Client: One lysine on a target loop touches both chains of my antibody Fv. The target is the LytR cell envelope-related transcriptional attenuator from Kribbella.

Target sequence: MPSSAPASEPTPTTAPSTGASIPPSERPAVEMYNNTSRKGLAEDVSIRARQAGWTVAGADNWHGKIVGSTVYYPPGMQSEAAQLAKDIAISRTKDALANMKKDRLTVILTTDYAG

Starting Fv: VH: QVQLVQSGAEVKKPGSSVKVSCKASGGTFREYVISWVRQAPGQGLEWMGWISVYEDYTNYAQKFQGRVIITADESSNTAYMELNSLKSEDTAVYYCAKPRDEFTGSFSGSSEDVLDIWGQGTMVTVSS VL: DIVLTQTPLSLPVSLGDQASISCRSSQSLLDDDGETFLHWYLQKPGQSPKLLIYKVSDRASGVPDRFSGSGSGTDFTLKISRVEAEDLGVYFCSQEGLDGPITFGAGTKLELK

Consultant: That is Lys65. It rests against heavy Val33 and Trp50 and forms salt bridges with heavy Asp113 and light Glu96. All structures and binding effects here come from computation, not experiment. Numbering runs sequentially along each chain, and I call antibody residues heavy or light; the rest are the target's.

Client: What happens with heavy E55N plus S108D?

Consultant: Heavy Glu55 packs against Ile66 and Val67, hydrogen-bonds to Tyr72 and pairs with Arg92, while heavy Ser108 grazes Asp60 and Asn61. Predicted affinity falls. The mutant cannot be placed reliably; losing the salt bridge may matter, but either mutation could be responsible.

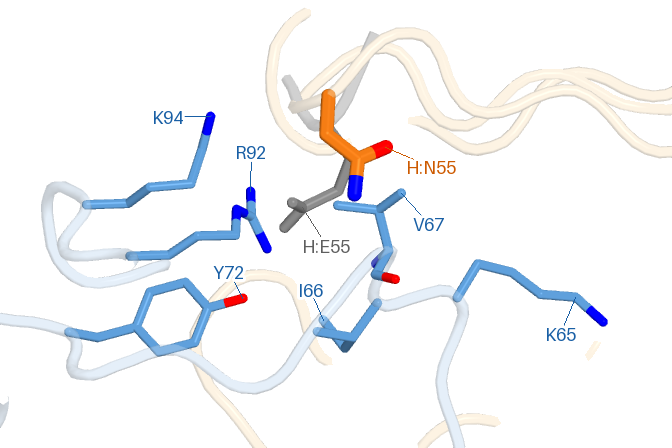
Heavy E55N is overlaid on the earlier pose near target Tyr72 and Arg92, with the old side chain gray, the new orange and the target blue. Dashes in these pictures mark polar contacts in a single prediction; the text counts only contacts that most of the models share.

Client: And heavy P99D?

Consultant: Heavy Pro99, in CDR-H3, has no lasting target contact. The mutation is predicted to boost binding, making this the current lead. The aspartate only brushes Lys65, though its charge may suit that lysine. Heavy Tyr57 and Asp113 gain contacts while heavy Tyr54 and Thr104 lose backbone hydrogen bonds, suggesting the loops resettle.

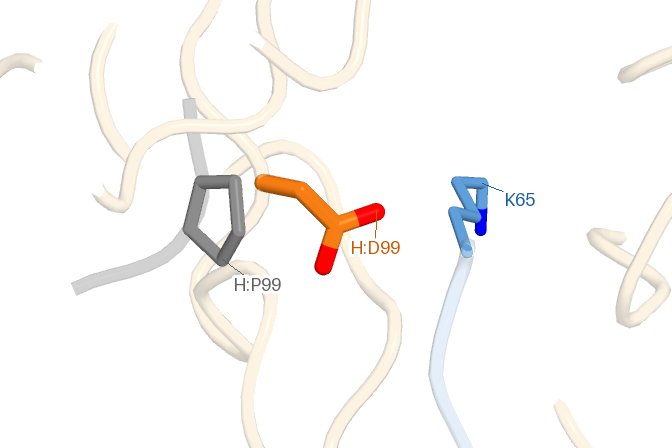
Heavy P99D is shown with target Lys65.

Client: What about heavy E55D with S111N?

Consultant: Heavy Glu55 now also bonds to the Val67 backbone, and heavy Ser111 lies against His63. Predicted affinity is essentially unchanged, so neither is kept. The aspartate retains Arg92 and the Val67 backbone but loses Tyr72; the asparagine skims His63 and Gly64. Charge seems more important than reach at heavy position 55.

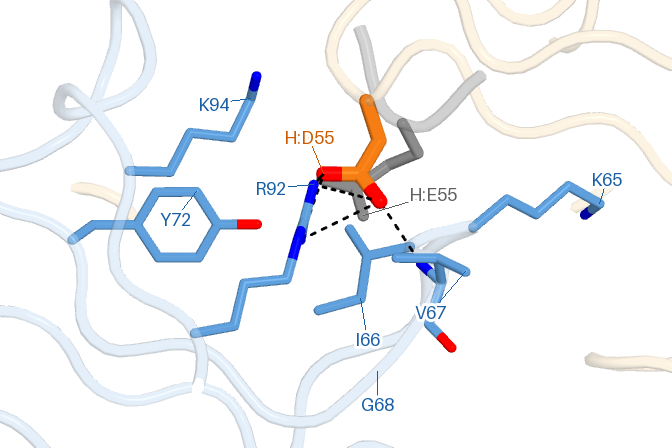
Heavy E55D appears among target Val67, Tyr72 and Arg92.

Client: How do heavy T104V and G105S fare?

Consultant: In CDR-H3, heavy Thr104 lightly touches Trp62 and Leu97, and the heavy Gly105 backbone bonds to Asn99. The pair is predicted to diminish binding. Valine still grazes Trp62, but serine trades the Asn99 bond for faint contacts with target Glu31, Tyr33 and Lys101. The loop may need glycine's flexibility, though neither mutation is isolated.

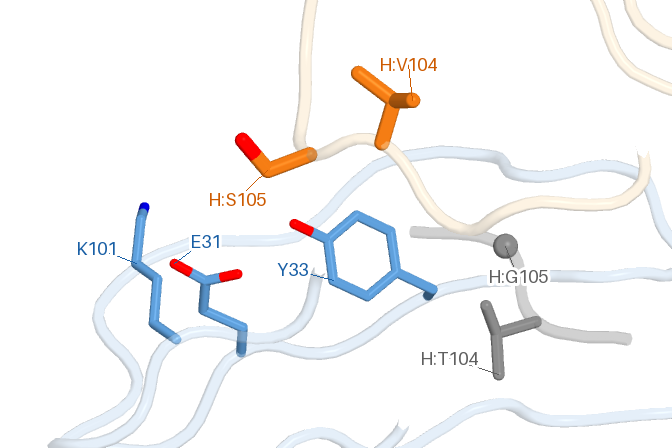
Heavy T104V and G105S are drawn with target Glu31, Tyr33 and Lys101.

Client: Suppose we combine heavy R30F and F103S?

Consultant: Heavy Arg30, in CDR-H1, has no stable partner, while heavy Phe103, in CDR-H3, leans on Leu97. Predicted affinity falls sharply, and no dependable complex emerges. Lost hydrophobic packing is plausible, but so is harm from replacing the arginine.

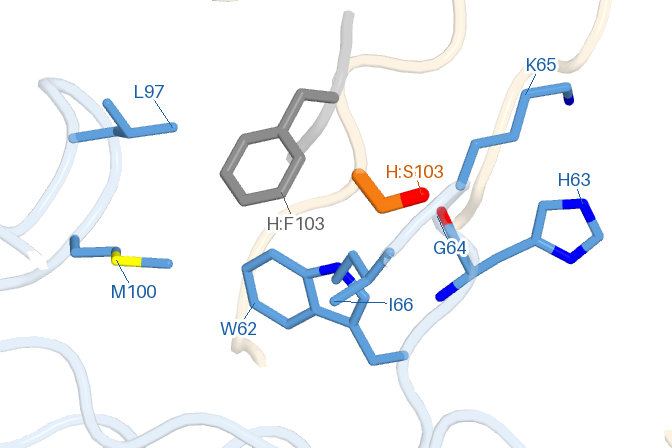
Heavy F103S is overlaid on the earlier pose near target Ile66 and Leu97.

Client: What does heavy E55N do alone?

Consultant: It replaces the glutamate holding Arg92, Tyr72 and Val67, and is predicted to diminish binding greatly. The new contacts are uncertain. Since similarly sized aspartate is tolerated, the missing negative charge is the likely cause.

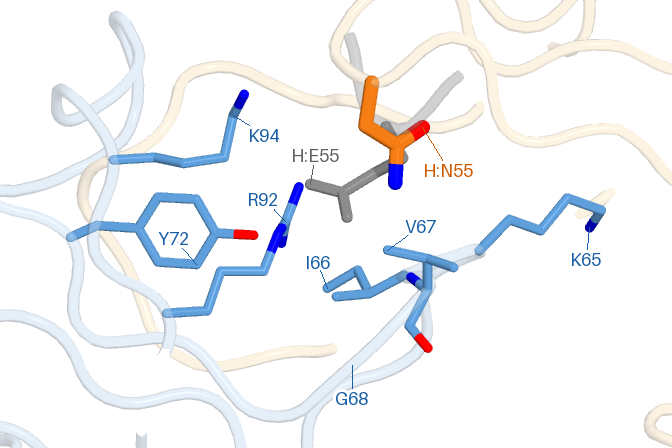
Heavy E55N is superimposed on the earlier pose beside target Val67, Tyr72 and Arg92.

Client: And heavy Y54H with F107M?

Consultant: Heavy Tyr54, in CDR-H2, contacts Lys94 and Leu97 and bonds to the Asp95 backbone; heavy Phe107 meets Tyr33 and Asp60. Predicted affinity rises, and both mutations join the current lead. Histidine preserves the tyrosine's contacts, methionine keeps Asp60, and heavy Arg30 gains a salt bridge to Asp95. Perhaps the smaller ring makes room for that bridge, but the credit cannot be divided.

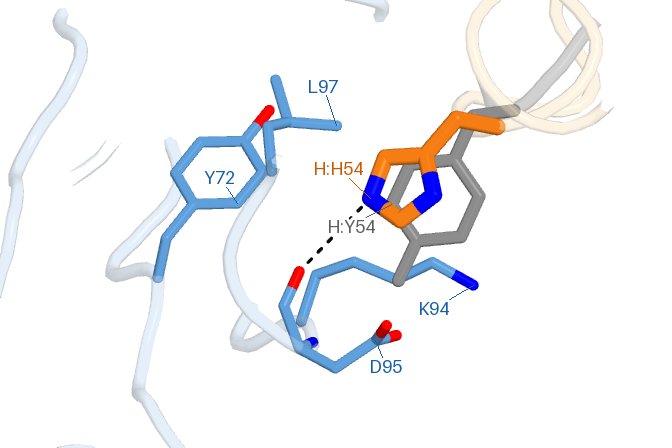
Heavy Y54H is shown beside target Lys94, Asp95 and Leu97.

Client: What comes of heavy F103H plus E112S?

Consultant: Heavy Phe103 now sits against Ile66 and Leu97, and heavy Glu112 has no persistent contact. This mutant is predicted to boost binding and becomes the current lead. Histidine lies against Ala98 and Asn99, possibly a better setting for a polar ring. The serine finds no partner, although removing a charge could help indirectly.

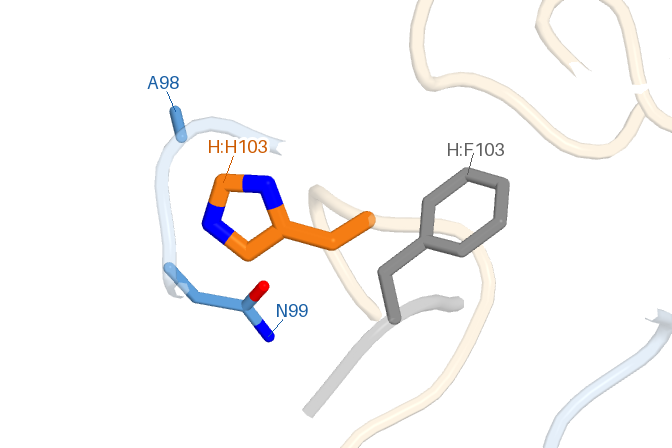
Heavy F103H appears with target Ala98 and Asn99.

Client: Does light D32G change anything?

Consultant: Light Asp32, in CDR-L1, just reaches Ser37. With glycine, predicted affinity falls. It brushes Lys39 instead, and such faint contacts do not explain the result.

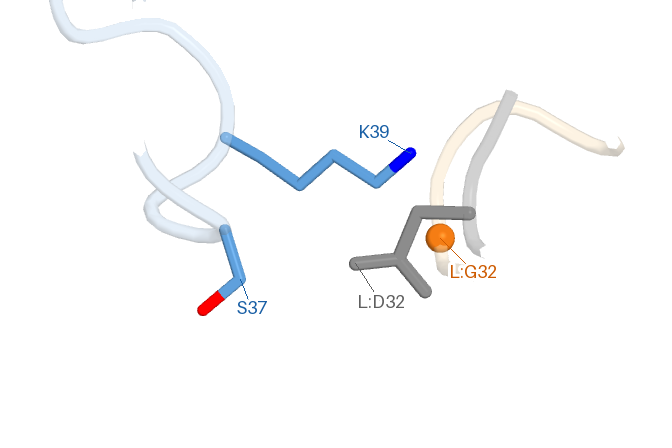
Light D32G is drawn with target Ser37 and Lys39.

Client: And its neighbor, light D33N?

Consultant: Light Asp33 hydrogen-bonds to Asn61. The mutation is predicted to diminish binding. Asparagine keeps that bond, so the charge itself may contribute.

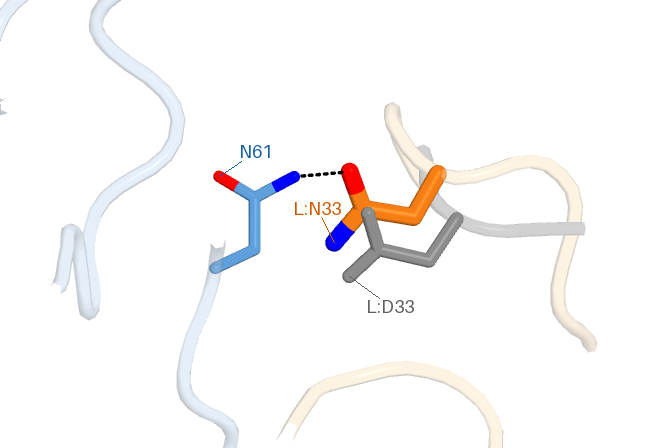
Light D33N is shown beside target Asn61.

Client: How about heavy W50F with S52N?

Consultant: Both sit in CDR-H2, where heavy Trp50 flanks Lys65 and heavy Ser52 bonds to that lysine's backbone. Predicted affinity falls steeply, with no trustworthy arrangement to inspect. A smaller ring and a bulkier polar group could each spoil the fit around the lysine.

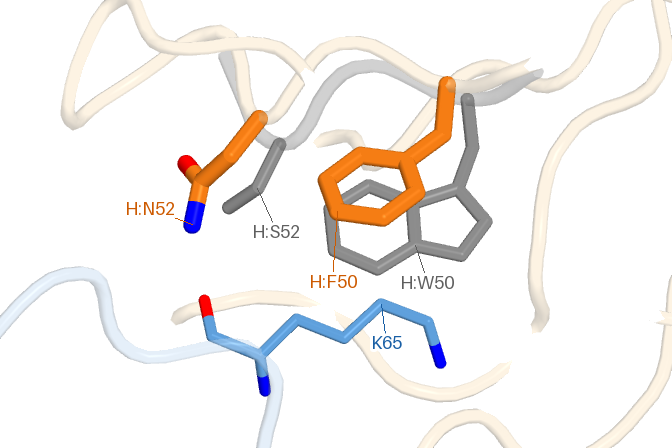
Heavy W50F and S52N are overlaid on the earlier pose at target Lys65.

Client: What if heavy W50F accompanies light D32G?

Consultant: The tryptophan presses on Lys65, and the aspartate grazes Ser37. Together the mutations are predicted to diminish binding severely, again leaving the pose unresolved. Light D32G alone costs less, which suggests the broad tryptophan ring matters.

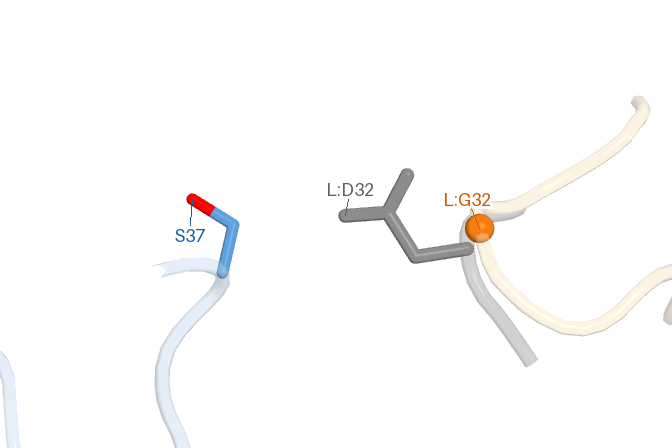
Light D32G is superimposed on the earlier pose near target Ser37.

Client: What about reverting with heavy H54Y and H103F?

Consultant: Heavy His54 engages Lys94, Asp95 and Leu97; heavy His103 touches Ala98 and Asn99. Predicted affinity falls. Tyrosine keeps most contacts, phenylalanine returns to Leu97, and heavy Arg30 loses its bridge to Asp95. At least one histidine therefore appears useful.

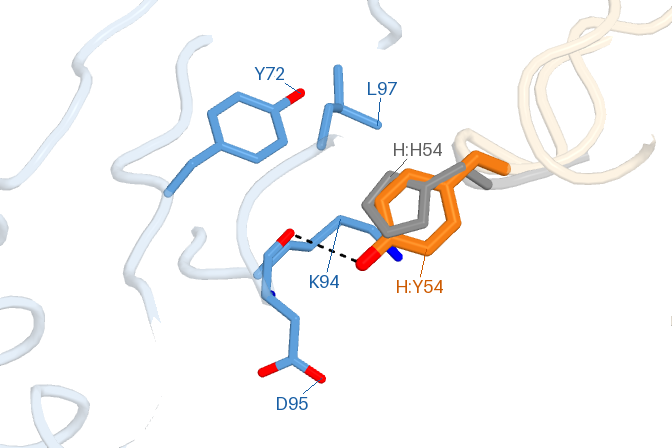
Heavy H54Y appears among target Lys94, Asp95 and Leu97.

Client: And heavy Y57I plus H103E?

Consultant: Heavy Tyr57, in CDR-H2, spans Lys65, Ile66 and Val67, while heavy His103 meets Ala98 and Asn99. Here predicted affinity falls a long way. Isoleucine reaches only Val67, the new glutamate shifts to Leu97, and heavy Glu55 lets go of Val67. Reduced aromatic coverage may be part of the cause.

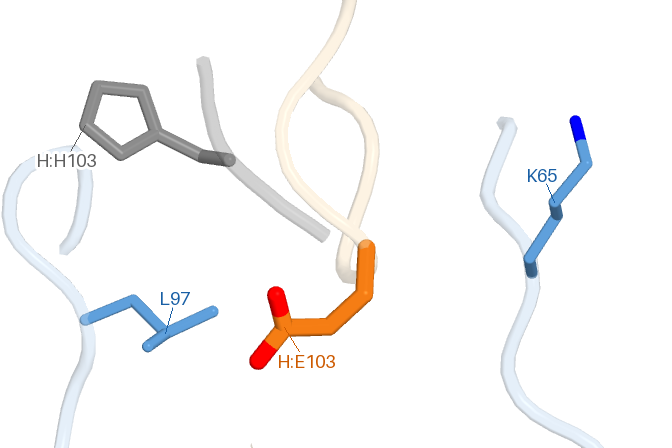
Heavy H103E is drawn with target Lys65 and Leu97.

Client: What does heavy Y57E do?

Consultant: It removes the same ring from Lys65, Ile66 and Val67, and is predicted to diminish binding greatly. Glutamate gains a salt bridge to Arg92 and bonds to the Val67 and Gly68 backbones. However, its packing misses Lys65 and Ile66, and heavy Ser52 and Glu55 lose their bonds to the target backbone. New polar contacts apparently cannot replace the ring.

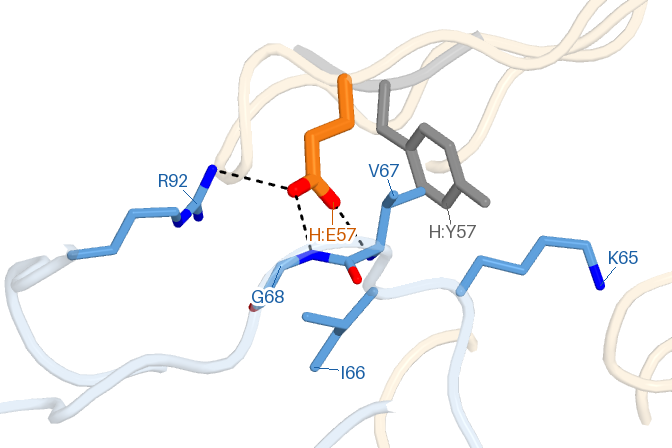
Heavy Y57E is shown with target Lys65, Val67, Gly68 and Arg92.

Client: Which design is best overall?

Consultant: The current lead, carrying heavy Y54H, P99D, F103H, F107M and E112S. Its predicted affinity rises far above the starting level, and its interface is modelled with confidence.

Final Fv: VH: QVQLVQSGAEVKKPGSSVKVSCKASGGTFREYVISWVRQAPGQGLEWMGWISVHEDYTNYAQKFQGRVIITADESSNTAYMELNSLKSEDTAVYYCAKDRDEHTGSMSGSSSDVLDIWGQGTMVTVSS VL: DIVLTQTPLSLPVSLGDQASISCRSSQSLLDDDGETFLHWYLQKPGQSPKLLIYKVSDRASGVPDRFSGSGSGTDFTLKISRVEAEDLGVYFCSQEGLDGPITFGAGTKLELK

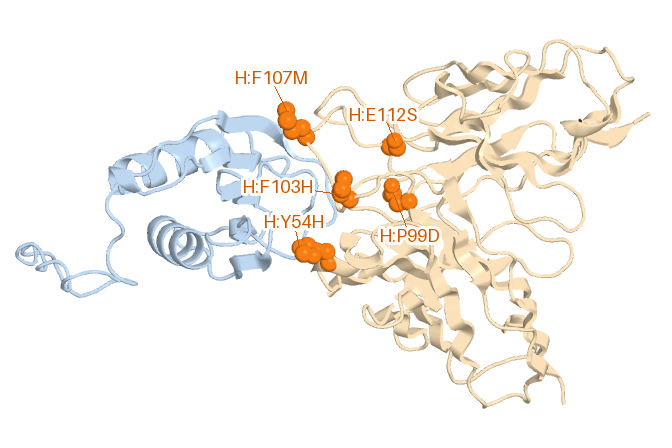
The whole final complex shows the target in pale blue, the antibody in pale orange and the mutated side chains as orange spheres.

Client: So what does this target want from a binder?

Consultant: The predictions favor surrounding Lys65 with broad aromatics at heavy positions 50 and 57 and acids at heavy 99, heavy 113 and light 96, with a small hydrogen-bonding residue at heavy 52. They also favor acids at heavy 55, facing Arg92, and at light 32 and 33. Histidines at heavy 54 and 103, taken as a pair, suit the stretch from Lys94 to Asn99, supported by heavy Arg30 and Gly105.

On the same evidence, avoid neutralizing heavy Glu55 or those light-chain aspartates, shrinking the rings around Lys65, or trading their packing for extra polar bonds.